# Shaping a nanobody against a molybdopterin synthase subunit

The starting design is a 121-residue nanobody with no confidently predicted way of sitting on its target, a bacterial molybdopterin synthase sulfur carrier subunit. All structures here, and all verdicts on whether binding rises, falls or holds, are computed rather than measured.

Target sequence: MIVEVRYFAVLRERAGLAAESVETAVGTAAELYDELAARHAFDLPRTLLRVAVNEEFADWSHRLSPGDRIVFIPPVAGG

Starting nanobody: EVQLVESGGGLVQPGGSLRLSCAASGSSISEYASAWYRQAPGKGRELVAGISRRDRASYADSVKGRFTISRDNAKNTLYLQMNSLRPEDTAVYYCAFVRYNYDNTHYESYWGQGTLVTVSS

Here is the predicted structure of the unmutated complex.
Amino acid sequence: MIVEVRYFAVLRERAGLAAESVETAVGTAAELYDELAARHAFDLPRTLLRVAVNEEFADWSHRLSPGDRIVFIPPVAGG
Amino acid sequence: EVQLVESGGGLVQPGGSLRLSCAASGSSISEYASAWYRQAPGKGRELVAGISRRDRASYADSVKGRFTISRDNAKNTLYLQMNSLRPEDTAVYYCAFVRYNYDNTHYESYWGQGTLVTVSS
Repeated sequence: MIVEVRYFAVLRERAGLAAESVETAVGTAAELYDELAARHAFDLPRTLLRVAVNEEFADWSHRLSPGDRIVFIPPVAGG
Repeated sequence: EVQLVESGGGLVQPGGSLRLSCAASGSSISEYASAWYRQAPGKGRELVAGISRRDRASYADSVKGRFTISRDNAKNTLYLQMNSLRPEDTAVYYCAFVRYNYDNTHYESYWGQGTLVTVSS
């Protein structure tokens, strides 16, 4: 399935891009983050992040649907 | 400029309760998604509970059913009610406010100074 992901702050810096369409076979937001963290070399654990799906905060167990708009919300330390 | 000040931390027995407050100034709390984080000694900081601008709450699995996040927009204050406290809940607790725009790169976040919660017999 294809989902739409946006990155902010340190995640955007690490990915080198603000947004991407992601083709994925995983079923949950947690698995999606783990896949993207491996792809982009993110080093923030999910326990430090919030996830938003379609502009509403979601649990990491959220089941992905085609066309979901995903944001991983990092903390900002020092600015 | 948004400033956040936490209070309500302290020493409590296992099974006890505490209510943390995070008083905000410089902007209305209703414009932000809000959260509580904690950092135990020797551990990384972790998300405990979050509440959206539309008052939708979410919780870490380790605190579900014991902690309740809420806010009072009139008092510009975020709360964390912590019940059935356990020694593993011992940490410095921080409030954080986040505002972002999905359609561009706008991202703001603010943090409080932290309040210590110790759960020990």

Numbering runs sequentially along each chain, without an antibody scheme. Every mutation is in the binder. Each candidate is built on and compared with the parent sequence, the best design up to that point.

## CDR2 and the middle of CDR3

Q: Without a reliable pose, S58 in CDR2 and Y102 in CDR3 have no assignable contacts. Does S58R+Y102W bind more tightly or more loosely than the starting design?

A: More tightly, the prediction says, and it becomes the parent sequence. R58 forms a salt bridge with target E56. W102 lies against target strand residues E4, V5, R6, R69, I70 and V71, and hydrogen-bonds through its backbone to R6. A charge pair and a broad ring plausibly anchor the binder, though their shares cannot be separated.

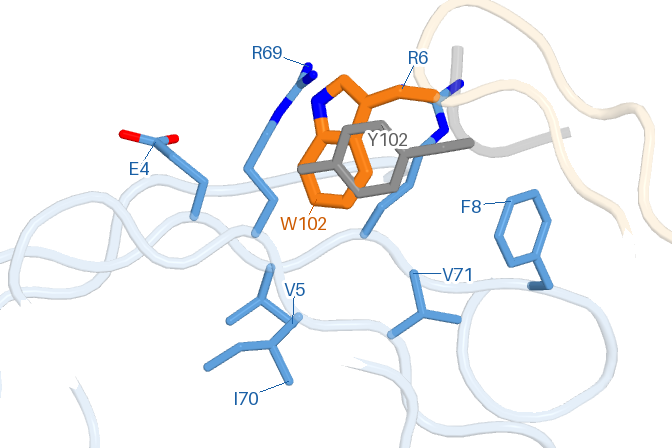
Y102W beside target E4, R6, R69 and V71, with the old side chain gray, the new one orange and target residues blue. Dashes in these pictures mark polar contacts in a single prediction; a bond that most other predictions lack is treated as absent in the text.

Q: S34 in CDR1 grazes target F57. Y100 in CDR3 rests on target F8, A52, E55 and V71 and hydrogen-bonds to the E55 backbone. Is S34I+Y100N an improvement or a regression?

A: A large predicted regression. No dependable pose remains. Asparagine probably cannot cover the surface that the tyrosine ring does, but I34 may also be responsible.

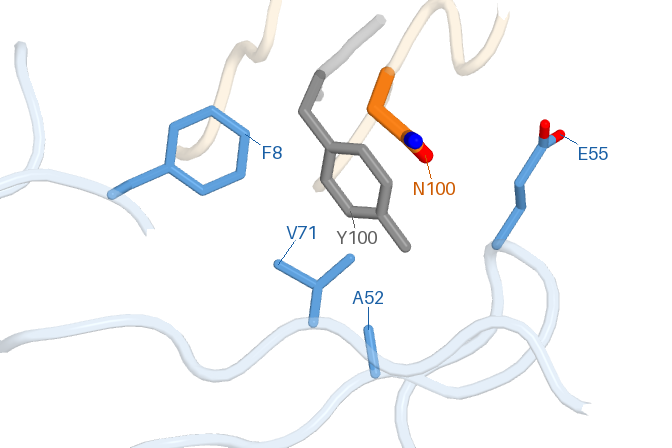
Y100N with target F8, A52, E55 and V71.

Q: Y100 holds those same contacts, and the backbone of N104 hydrogen-bonds to target R6. Does Y100H+N104T reduce binding?

A: Yes, predicted binding falls, and the pose is again uncertain. Histidine keeps a ring but lacks tyrosine's reach and hydroxyl, which may matter here. T104 remains a possible cause too.

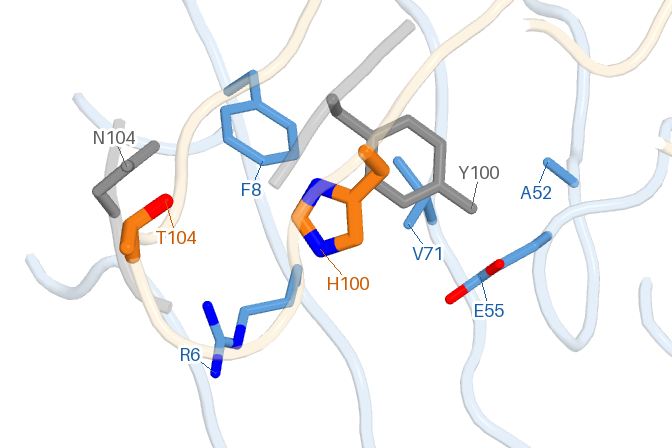
Y100H+N104T near target R6, F8, E55 and V71.

## Around target E56 and F57

Q: A33 in CDR1 touches target F57, and R56 in CDR2 forms a salt bridge with target E56. What is the expected effect of A33D+R56Y?

A: Essentially none, so the parent sequence stays. D33 still meets F57, and Y56 lies against E56. The pose shifts: binder A35 and Y37 leave F57, and Y37 leaves target R50, while binder S34 and L47 pick up R50 and L47 gains a backbone hydrogen bond with target T47. These gains and losses may cancel.

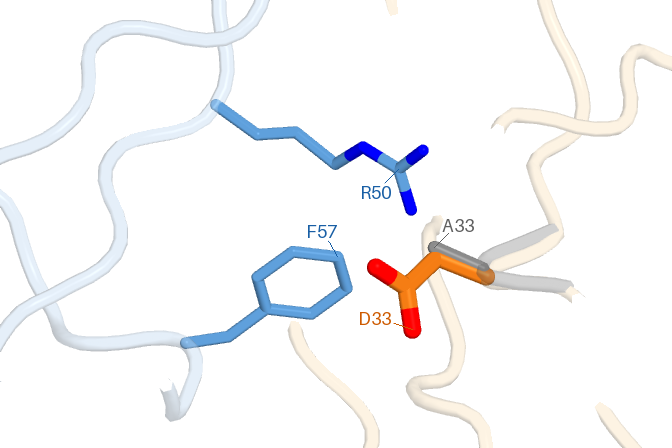
A33D near target R50 and F57, with the old binder laid onto the new pose.

Q: R58 pairs with target E56, while Y110 in CDR3 only brushes target R50. Does binding go down after R58F+Y110E?

A: Yes, it is predicted to go down, and the model no longer settles on a pose. Phenylalanine cannot replace the salt bridge, a plausible cost, although the new charge at 110 could also contribute.

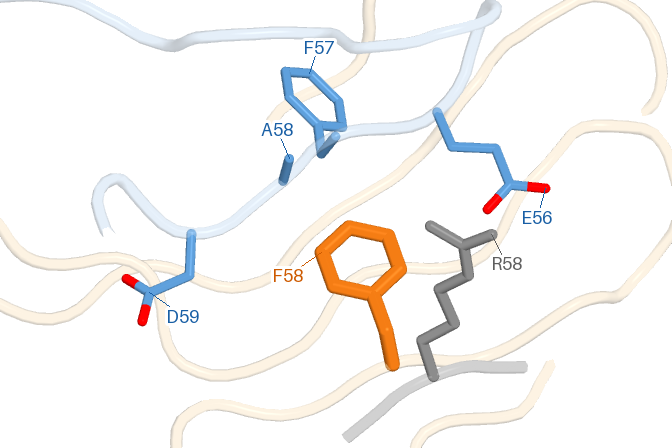
R58F beside target E56, F57, A58 and D59.

## The nonpolar surface around target I73

Q: Y107 in CDR3 contacts target F8, I73, P74 and V76 and hydrogen-bonds to the P74 backbone. Is the nanobody a worse binder after Y107I?

A: No, it is predicted to bind better, and I107 is carried forward. Isoleucine keeps only F8 and I73. A compact hydrocarbon side chain may fit those nonpolar neighbours more comfortably, but the contacts alone do not explain the gain.

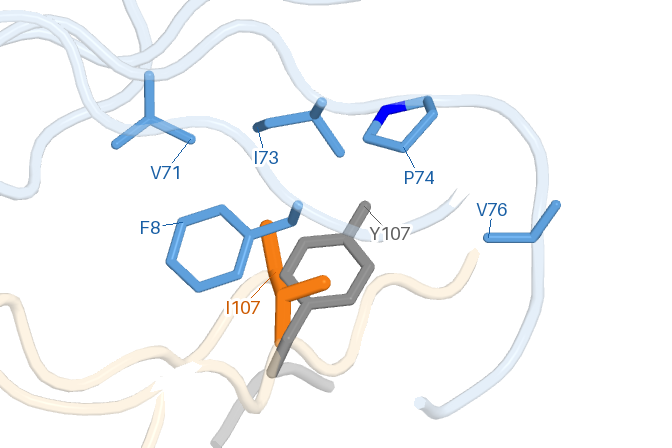
Y107I among target F8, I73, P74 and V76.

Q: R53 in CDR2 scarcely reaches target E55, and V98 in CDR3 sits against target F57 and I73. Does R53K+V98Y bind more tightly or more loosely?

A: Far more loosely in the prediction, with no reliable pose. Lysine preserves the charge at 53, so suspicion falls on tyrosine crowding the space by F57 and I73. Neither mutation is tested alone.

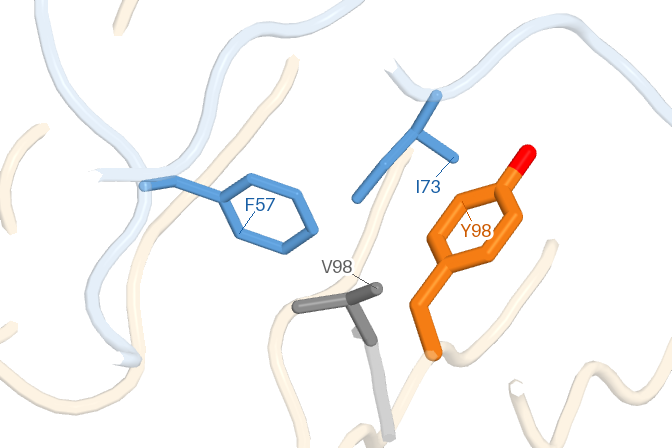
V98Y beside target F57 and I73.

Q: A33 now lies at the fringe of target E55 and F57, and S109 in CDR3 at the fringe of I73 and V76. Is A33I+S109I an improvement or a regression?

A: A predicted improvement, and both mutations are kept. I33 meets target E55, E56 and F57, while I109 covers I73, P74, V76 and A77. The added surface burial seems to outweigh the losses: binder S52 leaves E56, A96 leaves F57, and Y100 drops its hydrogen bond to E55.

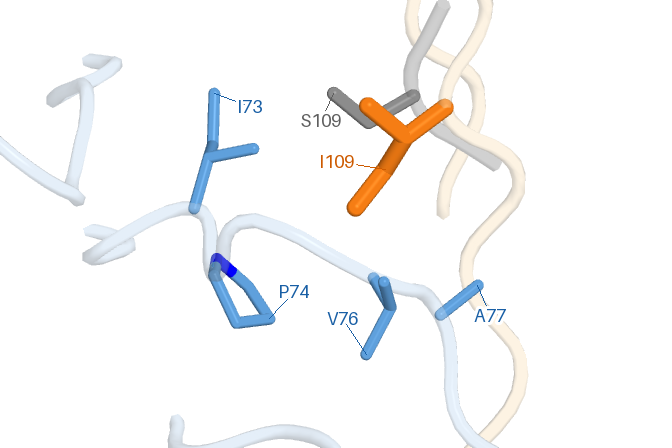
S109I with target I73, P74, V76 and A77.

## CDR3 beside target R6 and R12

Q: V98 touches target F57 and I73, and T105 leans on R12 in a target helix. Does V98L+T105D reduce binding?

A: Yes, the model has it reduced, so the pair is set aside. L98 keeps both neighbours, D105 adds a salt bridge with R12, and binder A96 and I109 gain F57. However, N104 loses its backbone hydrogen bond to R6, and I109 leaves P74 and A77. Those losses may outweigh the new charge pair.

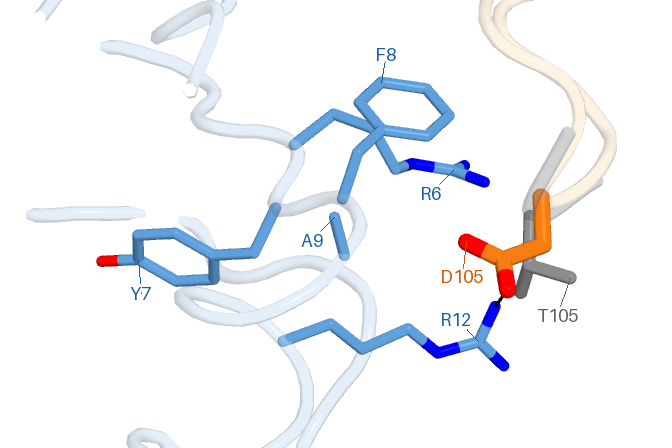
T105D near target R6, F8 and R12.

Q: V98 and T105 start from the same contacts, and N101 only skims target R6 and F8. What is the expected effect of V98L+N101S+T105D?

A: It is expected to enhance binding, and all three enter the parent sequence. D105 now bridges both R6 and R12, N104 keeps its hydrogen bond, and Y100 regains its bond to E55. The changes around A96 and I109 recur.

Only N101S separates this candidate from the previous one, so it makes the difference in this background. Since S101 itself hardly meets the target, it probably acts indirectly, perhaps by letting the loop settle against both arginines.

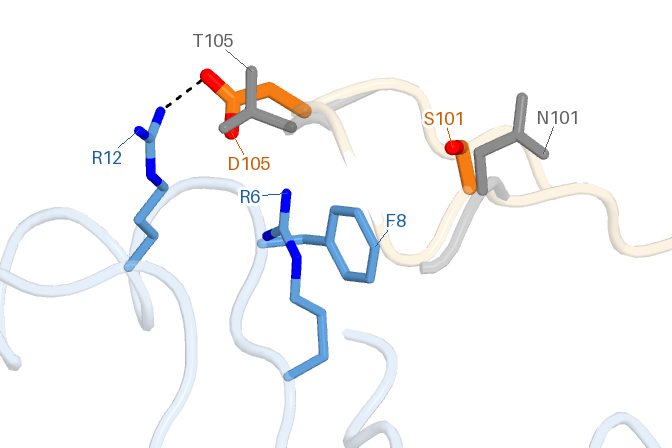
T105D and N101S with target R6, F8 and R12.

Q: D105 pairs with target R6 and R12, and I109 contacts target F57, I73 and V76. Does binding go down after D105Y+I109Y?

A: Yes, predicted binding drops steeply. Y105 touches R12 but forms neither salt bridge, while Y109 keeps the same neighbours. Binder Y100 loses E55, and I107 loses I73. Both the missing charge and a loop displaced by bulky rings are plausible causes.

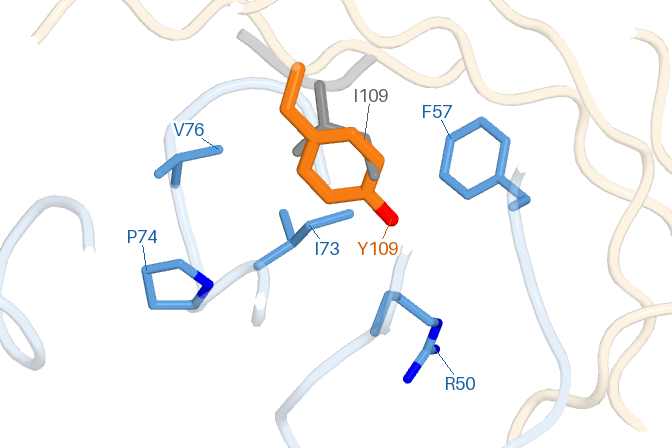
I109Y among target R50, F57, I73 and V76.

## CDR1 and CDR3 near target F57

Q: S34 grazes target F57, while I107 now contacts target F8, I73 and V76. Is S34P+I107V a worse binder than the parent sequence?

A: Yes, much worse by prediction. P34 stays marginal, and V107 no longer reaches V76. Binder W102 gains a backbone hydrogen bond to E55 but leaves I70, and Y100 and N104 lose their hydrogen bonds. Proline may distort the backbone, or valine may underfill its site.

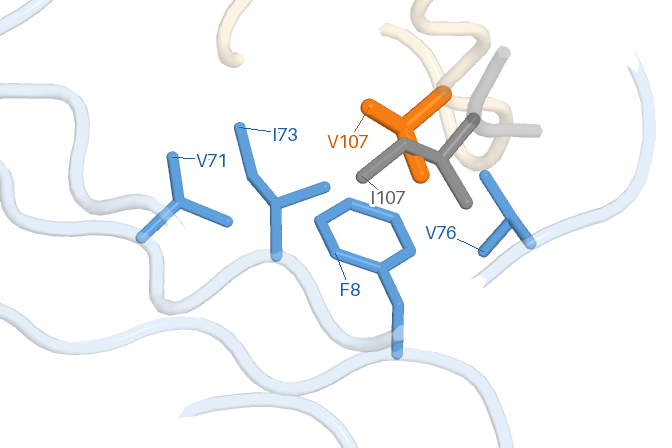
I107V beside target F8, V71, I73 and V76.

Q: A35 in CDR1 sits against target F57. Does A35D bind more tightly or more loosely?

A: Far more loosely, according to the model. D35 forms a salt bridge with target R50 but gives up F57, and the pose shifts. Binder Y37 loses R50 and F57, and I33 loses E55, although W102 gains contact there. This single mutation suggests that a new salt bridge cannot repay disrupted packing around F57.

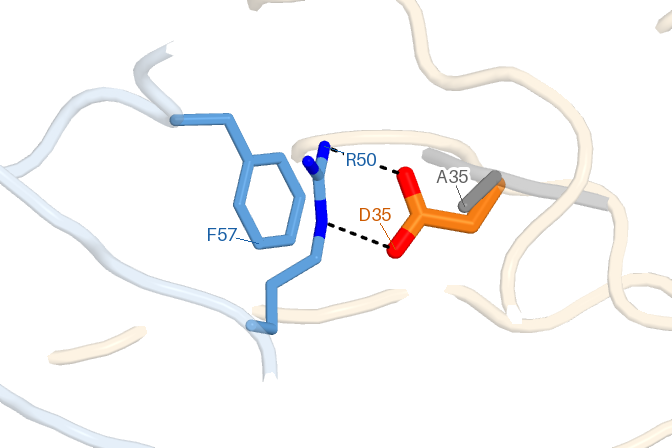
A35D with target R50 and F57, the old binder laid onto the new pose.

Q: S34 lightly touches target F57, and A96 in CDR3 rests against it. Is S34D+A96G an improvement or a regression?

A: A large computed regression. D34 and G96 both make only glancing contact with F57, binder W102 leaves I70, and Y110 leaves target G78. Removing the methyl group at 96 may leave a gap. Yet every candidate that replaces S34 fares badly, so that serine may support the binder's shape, though it is never changed alone.

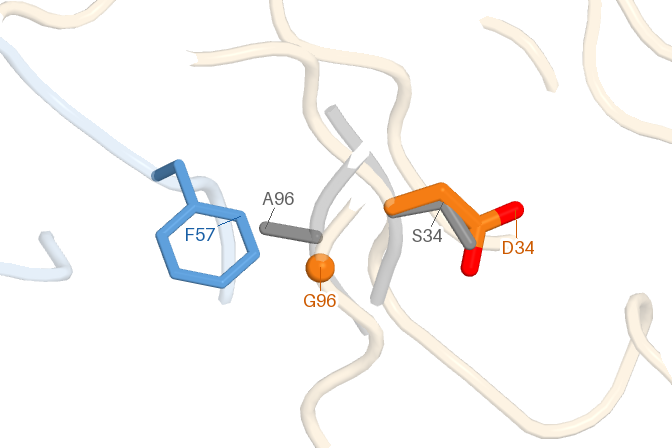
A96G and S34D beside target F57.

## Along CDR3 and back to CDR2

Q: The backbone of N104 hydrogen-bonds to target R6, and I109 touches target F57, I73 and V76. Does N104D+I109L reduce binding?

A: No, predicted binding increases, and this becomes the parent sequence. D104 preserves the hydrogen bond, while L109 retains only F57. The contacts do not account for the gain. Extra negative charge near R6 might help, although no new salt bridge appears.

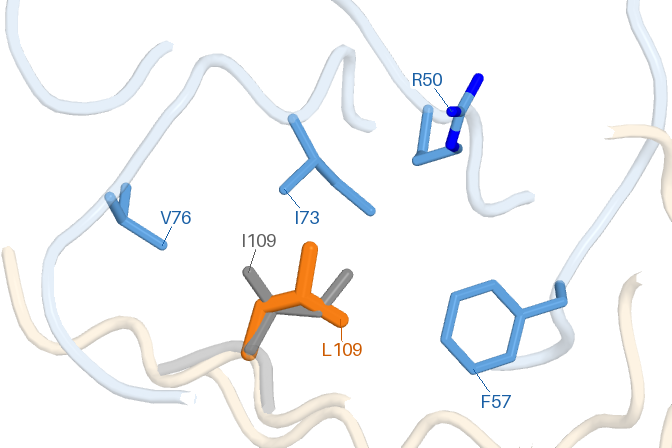
I109L near target R50, F57, I73 and V76.

Q: R58 pairs with target E56, Y100 covers F8, E55 and V71 and bonds to the E55 backbone, and I107 touches F8 and I73. What is the expected effect of R58Y+Y100I+I107L?

A: It is expected to diminish binding greatly. Y58 trades the salt bridge for packing on E56 and F57 and a hydrogen bond to the F57 backbone. I100 loses E55, while L107 keeps both neighbours. Binder L47 also loses D59, W102 loses E4, and D104 loses its bond to R6. The result fits earlier setbacks involving 58 and 100 without isolating either.

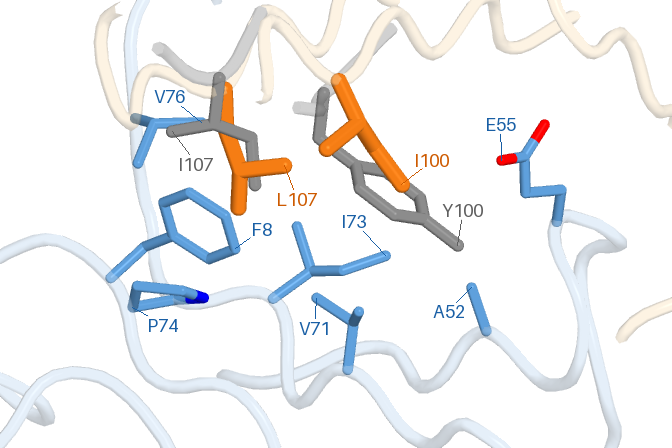
I107L and Y100I with target F8, E55, V71 and I73.

Q: R53 now forms a salt bridge with target E55. Does binding go down after R53L?

A: No, it is predicted to stay about level, and the parent sequence keeps R53. L53 makes no persistent target contact. The bridge therefore seems to contribute little, perhaps because water competes well for both charges.

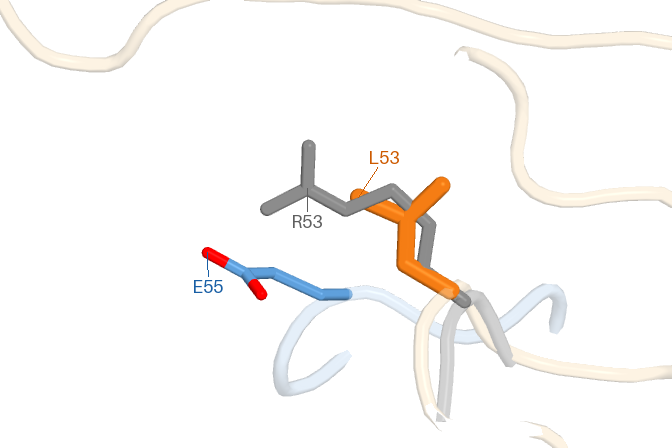
R53L beside target E55.

## What this target wants from a binder

The best design carries A33I, S58R, V98L, N101S, Y102W, N104D, T105D, Y107I and S109L. It has a confidently modelled interface and is predicted to bind far better than the starting design.

Final nanobody: EVQLVESGGGLVQPGGSLRLSCAASGSSISEYISAWYRQAPGKGRELVAGISRRDRARYADSVKGRFTISRDNAKNTLYLQMNSLRPEDTAVYYCAFLRYSWDDDHIELYWGQGTLVTVSS

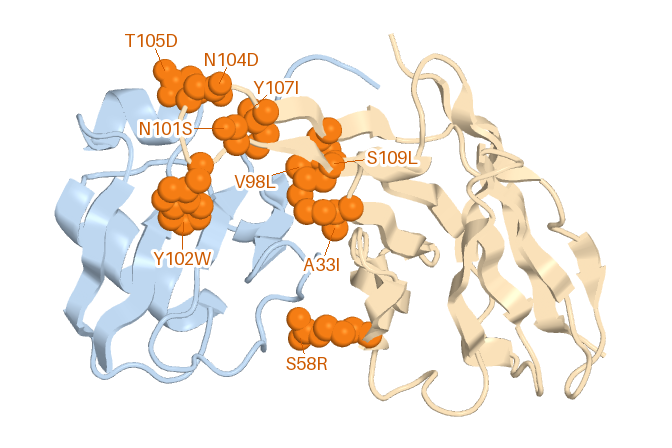
The final complex, with the target pale blue, the binder pale orange and side chains that differ from the start as orange spheres.

The predictions favor close nonpolar packing around target F57. Binder I33, L98 and L109 supply aliphatic bulk, A35 and A96 stay small, and framework Y37 and L47 complete the patch. Across the target's strands, they favor tryptophan at binder 102, tyrosine at 100 reaching F8, V71 and the E55 backbone, and isoleucine at 107 against F8 and I73.

The favored charges are binder R58 opposite target E56 and D105 between target R6 and R12, the latter accompanied by S101. D104 holds R6 through its backbone, whereas the salt bridge from binder R53 appears dispensable. Many of these preferences rest on mutations made together.

The predictions argue most directly against aspartate at binder 35. With less certainty, they discourage replacing S34, R58 or Y100, putting tyrosine at 98, 105 or 109, and trimming A96 to glycine. They favor a new charge pair when the surrounding packing and backbone hydrogen bonds largely survive.